Student: The target is the bacterial outer membrane protein assembly factor BamB.

Target sequence: MKLFRMMFLGLFFSTALITQVSAAPIEDYDFQQERMKLTPDSVMVISTFDSEDHVTAYTYAGVRLWNAPFHAKILSWQIAGDFVFIFSKDRKGTKTYITCLNRHTGAPIWQKP

Starting minibinder: SPDGKMSIEEAQVLYPDLSESIENLLEAAARDPEEREMYLRRAAILRSFLERVRARIVELLREMQ

In silico complex, binder last:
């Protein structure tokens, strides 16, 4: 009886998890979409200027909300809920880091090698 | 720029990326009737943003005279 209920709840949670992943899909755009992502309230961009990589958030009206420069090469990124995860490589190209930013402020929350 | 305004270098990088993203969203809308309205809504958001970037570029070029 308990095993059947756990299996049913497990299936329900798995369905809900799949639905959550599907509800926040990775957009299957071309290569250009890897540098530009939409959130419900912002346009977020990875770009290179002033000799640095930057993560910048704008309102839909084009007003800059925040800018986070990286003294590193950004390799990839992912937006998940209230967080932005930045995968980067140091200037020597020998170490990689994951940086978690607050999506609303651009402030670093943590960084791990 | 420190005043929250987009720089010319920033705008010049954004413009072609926005233009291509809009085209891709419009193509996706044409190929996917089930999600068409979502793609069109996203394209409309980016088109409004593109017009702001274009206007900023024009403004900056005039100031560089």
């Amino acid at each position: 009886m308990k095993l059947f209920r756990m299996m049913f709840l497990g299936l329900f949670f798995s369905t809900a998890l799949i639905t959550q992943v599907s509800a926040a899909p990775i957009e299957d755009y071309d290569f250009q979409q890897e540098r530009m992502k939409l959130t419900p309230d912002s346009v977020m961009v990875i770009s290179t200027f002033d000799s640095e990589d930057h993560v910048t958030a704008y309102t839909y009206a084009g007003v800059r909300l925040w800018n986070a420069p990286f003294h590193a090469k950004i390799l990839s990124w992912q937006i998940a809920g209230d967080f932005v995860f930045i995968f980067s490589k140091d200037r020597k190209g020998t170490k990689t880091y994951i940086t978690c930013l607050n999506r609303h402020t651009g402030a670093p929350i943590w960084q791990k090698p | 720029s420190p005043d929250g305004k987009m720089s010319i270098e920033e705008a010049q990088v954004l413009y072609p990326d926005l233009s291509e993203s809009i085209e891709n969203l419009l193509e996706a809308a044409a190929r996917d009737p089930e999600e068409r309205e979502m793609y069109l809504r996203r394209a409309a958001i980016l088109r409004s943003f593109l017009e702001r970037v274009r206007a900023r570029i024009v403004e900056l070029l005039r100031e560089m005279q």

All structures and outcomes discussed here are computed predictions, unverified by measurement.

What does the binder mutation E10Y do?

Tutor: It is strongly disfavored by the calculation. Binder E10 lies against target F49, hydrogen-bonds to target Y58 and forms a salt bridge with target R64. The mutant cannot be placed reliably, plausibly because tyrosine removes the charge and adds bulk. The start remains the running best.

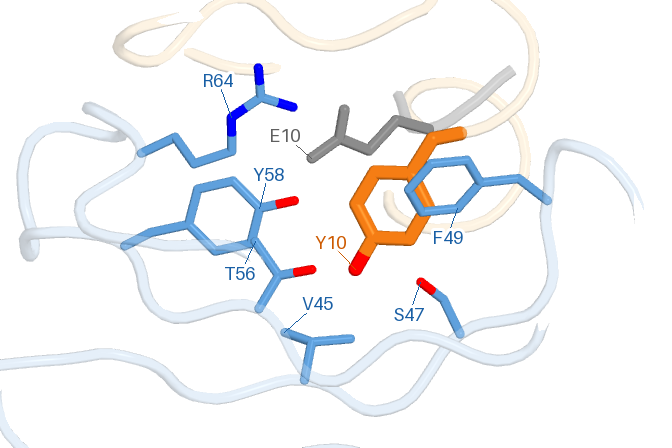
E10Y on the earlier pose near target F49, Y58 and R64, with the old side chain gray, the new one orange and target residues blue. Throughout, dashed lines are the polar contacts of just the one model drawn; the description keeps to bonds found in a majority of the models.

Student: What about L18R with L46I?

Tutor: The pair is a predicted loss and is dropped. Both leucines touch target M36, and binder L46 also reaches target L38 and V43. No dependable pose emerges. A charge or a differently branched side chain might disturb this nonpolar patch, but their effects cannot be separated.

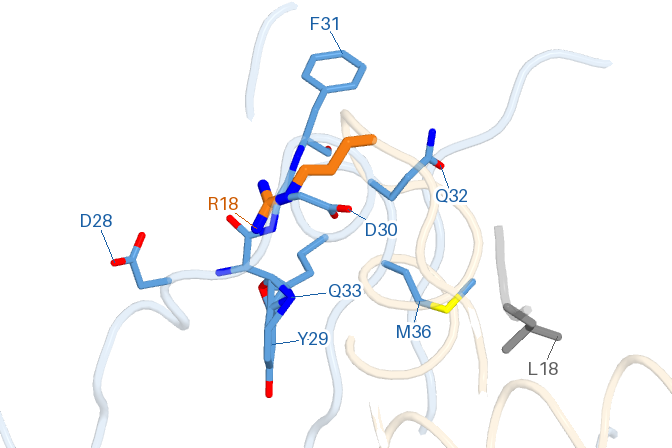
L18R on the earlier pose, near target Q32, Q33 and M36.

Student: And S21N?

Tutor: Predicted binding is essentially unchanged, so serine stays. It only grazes target M36, while asparagine makes fuller contact, apparently without benefit.

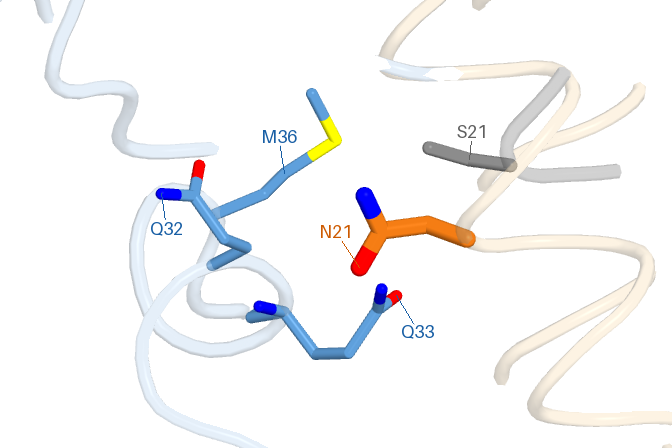
S21N beside target Q32, Q33 and M36.

Student: How does L18F fare?

Tutor: This mutant is predicted to bind more weakly and is set aside. Leucine rests on target M36, whereas phenylalanine leaves the binder's placement uncertain. Both are hydrophobic, so the ring's size or shape may be the trouble.

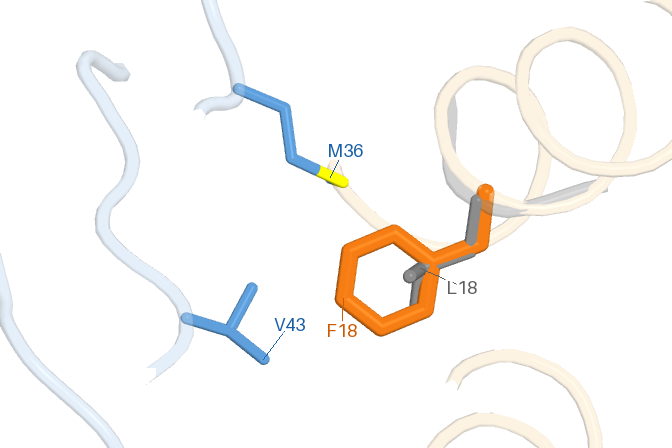
L18F on the earlier pose, with target M36 and V43.

Student: What happens with S1Q, at the binder's N-terminus?

Tutor: The calculation is indifferent, and the start is retained. Serine has no steady contact here. In a shifted pose, glutamine lies against target R64, and the backbones of binder Q1 and G4 hydrogen-bond to that residue. Extra contacts need not mean extra stability.

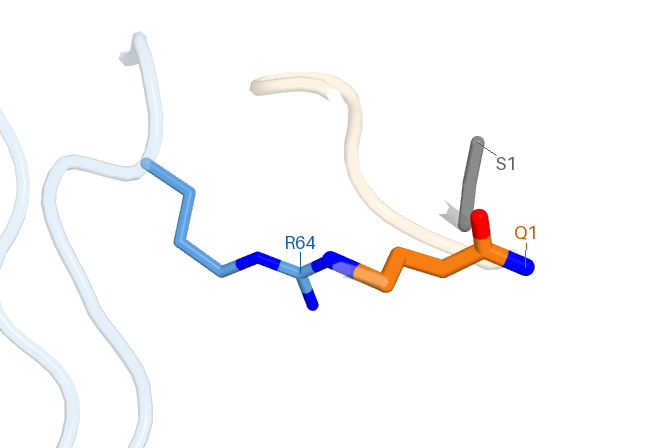
S1Q near target R64, with the old binder laid onto the new pose.

Student: Does E20D matter?

Tutor: It brings neither a predicted gain nor a loss, so glutamate stays. The pose moves, but neither acid holds a steady target contact, and the charge is preserved.

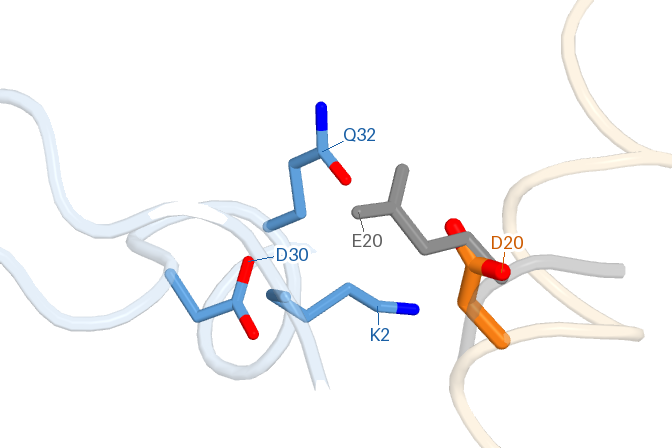
E20D with target K2, D30 and Q32.

Student: What about D17I together with R52H?

Tutor: This is a large predicted gain and becomes the running best. In the binder's first helix, D17 only brushes target R35 and M36, whereas isoleucine settles against target R35, V45 and S47. In the second helix, H52 still touches target A61 but loses arginine's hydrogen bond to its backbone.

As the pose shifts, binder E20 gains a salt bridge to target R35, and binder L18 loosens from target M36. Replacing a carboxylate with a hydrocarbon against the target's strand plausibly lowers the cost of shedding water, though neither mutation is tested alone.

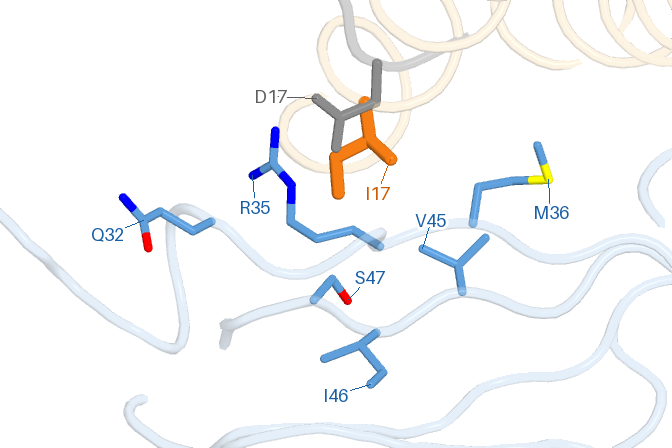
D17I among target R35, M36, V45 and S47.

Student: On that background, what does E10Q do?

Tutor: It is predicted to destabilize the complex, so glutamate is kept. The pose shifts, and glutamine still touches target F49, but it loses target Y58 and offers target R64 a hydrogen bond in place of a salt bridge. Together with E10Y, this suggests that the negative charge matters.

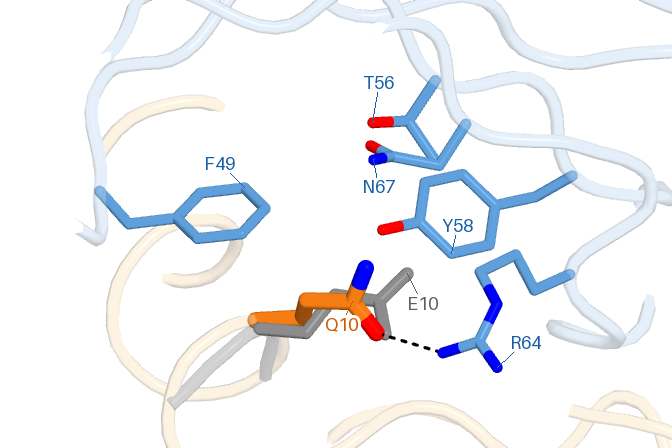
E10Q near target F49, Y58 and R64, with the old binder laid onto the new pose.

Student: And K5D, in the binder's opening loop?

Tutor: The predicted loss is large, and lysine stays. Both residues hydrogen-bond to target R64 through their backbone, so the contacts don't explain it. The charge reversal or the accompanying shift in pose may be responsible.

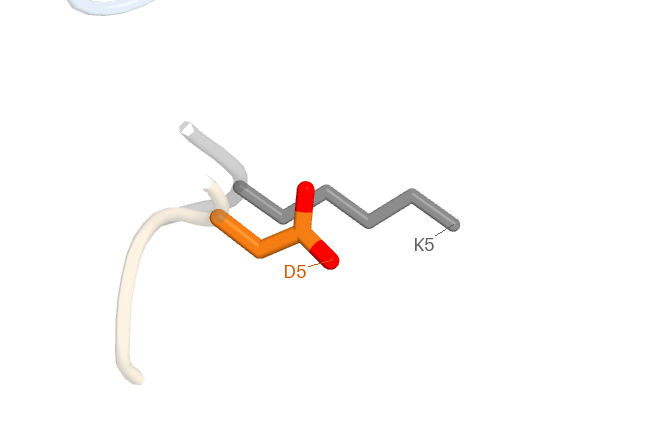
K5D, with the old binder laid onto the new pose.

Student: How about F49W in the binder's second helix?

Tutor: The calculation strongly disfavors it, leaving the running best as it is. Binder F49 nestles among target V43, Y58, Y60 and G62. Tryptophan yields no trustworthy arrangement, perhaps because its double ring overfills that space.

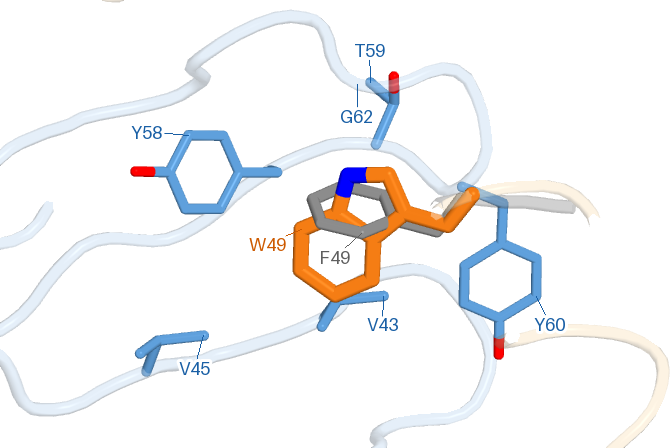
Binder F49W on the earlier pose, among target V43, Y58, Y60 and G62.

Student: What comes of V13L with L46H?

Tutor: That mutant is predicted to bind far more weakly and is discarded. Binder V13 meets target S47, and binder L46 covers target M36, L38 and V43. The mutant has no reliable pose. Polar histidine may suit that greasy patch poorly, or leucine may crowd the strand; either could be to blame.

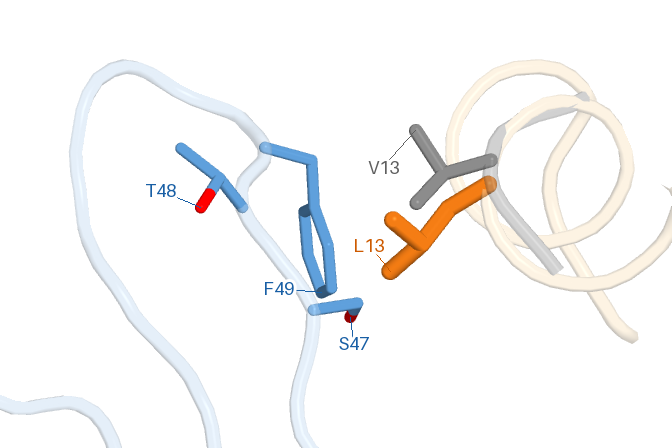
V13L on the earlier pose, beside target S47, T48 and F49.

Student: What does L14V do?

Tutor: It is predicted to stabilize the complex greatly and joins the running best. Leucine presses against target V45 and Y58, while valine only skims Y58. Reduced contact doesn't itself explain the gain, though a shorter side chain might let the first helix sit more comfortably.

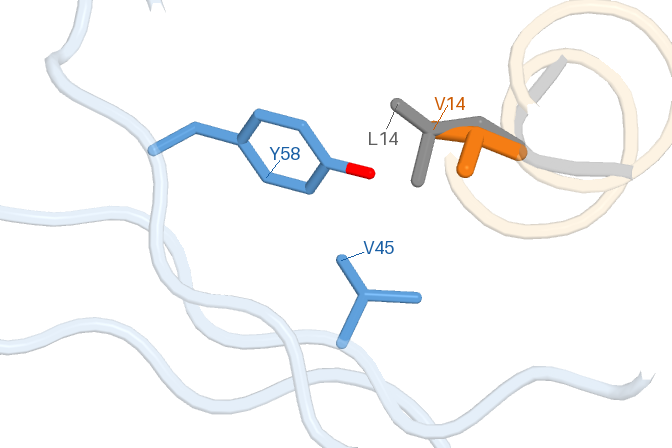
L14V near target V45 and Y58, with the old binder laid onto the new pose.

Student: And E20Y?

Tutor: Predicted binding is about level, so the mutation is not adopted. The pose shifts, the salt bridge to target R35 disappears, and tyrosine finds no lasting partner. That bridge therefore seems dispensable.

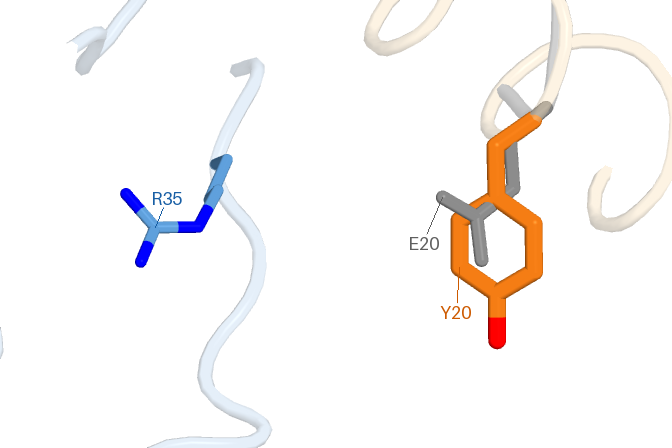
E20Y beside target R35.

Student: How does L18A compare?

Tutor: It is favored by the calculation and carried forward. By now binder L18 only grazes target M36, V43 and V45, whereas alanine sits against M36 in an adjusted pose. Binder M6, I17 and I45 gain contacts with target G62, M36 and L38, respectively, while binder F49 loses target T59. A small residue may allow a closer fit, consistent with the losses for phenylalanine and the mutant containing arginine here.

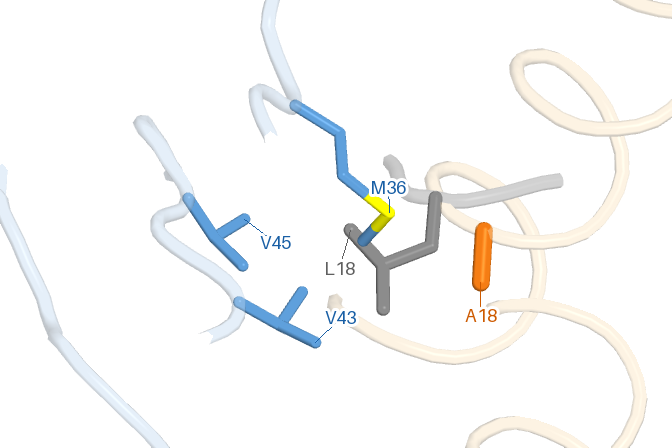
L18A with target M36, V43 and V45.

Student: What about S1Y plus M6L?

Tutor: Together they give a predicted loss, and neither is kept. In the running best, binder S1 makes a backbone hydrogen bond to target R64, which tyrosine hardly reaches. Leucine keeps methionine's contact with target Y58 but not G62, and binder V13 loses target S47. Either mutation could account for the result.

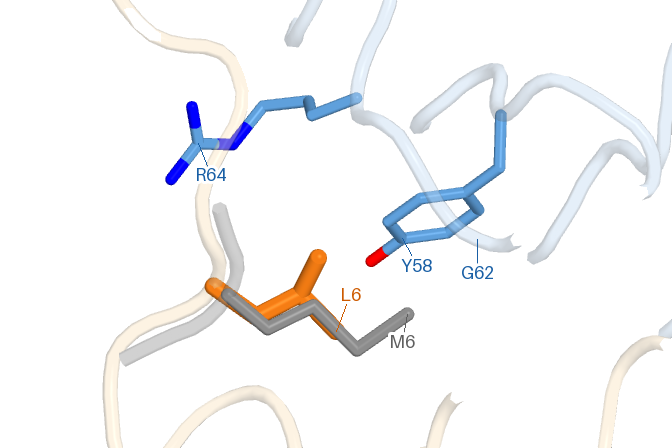
M6L near target Y58, G62 and R64.

Student: And I8L?

Tutor: The calculation shows no real preference, so isoleucine stays. Neither side chain steadily touches the target. Binder E9 picks up contact with target F49 and a hydrogen bond to the backbone of target D50, without evident benefit.

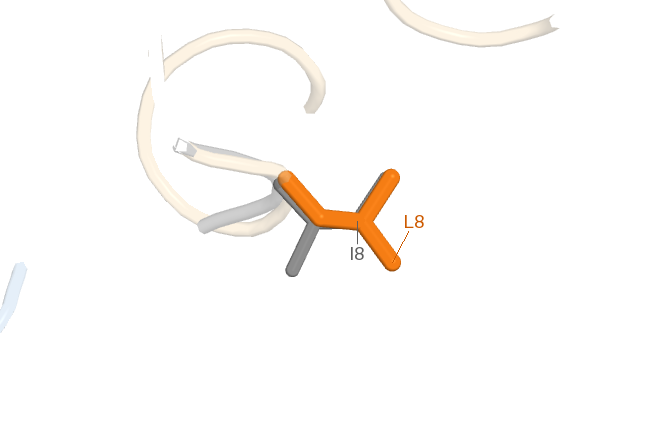
I8L, with the old binder laid onto the new pose.

Student: Which design is best overall?

Tutor: The one carrying L14V, D17I, L18A and R52H, which is predicted to bind far more tightly than the start.

Its sequence: SPDGKMSIEEAQVVYPIASESIENLLEAAARDPEEREMYLRRAAILRSFLEHVRARIVELLREMQ

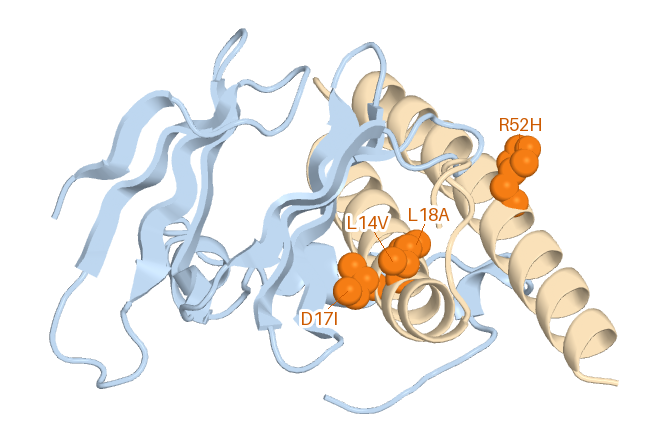
The final complex, with the target pale blue, the binder pale orange and side chains that differ from the start as orange spheres.

Student: So what does this target want from a binder?

Tutor: The predictions favor snug hydrophobic cover of the target's strands. That means isoleucine at binder position 17 against target M36 and V45, leucine at 46 against target M36, L38 and V43, and phenylalanine at 49 among target V43, Y58 and Y60. The evidence for positions 17 and 46 comes only from paired mutations.

They also favor glutamate at binder position 10, engaging target Y58 and R64, and small side chains along the first helix: valine at 14 and alanine at 18. The binder's opening loop holds target R64 through backbone hydrogen bonds, while binder positions 8, 20 and 21 tolerate the substitutions tried.

In the binder, the predictions argue against removing the charge at 10, placing aspartate at 5, or adding bulk at 18 or 49.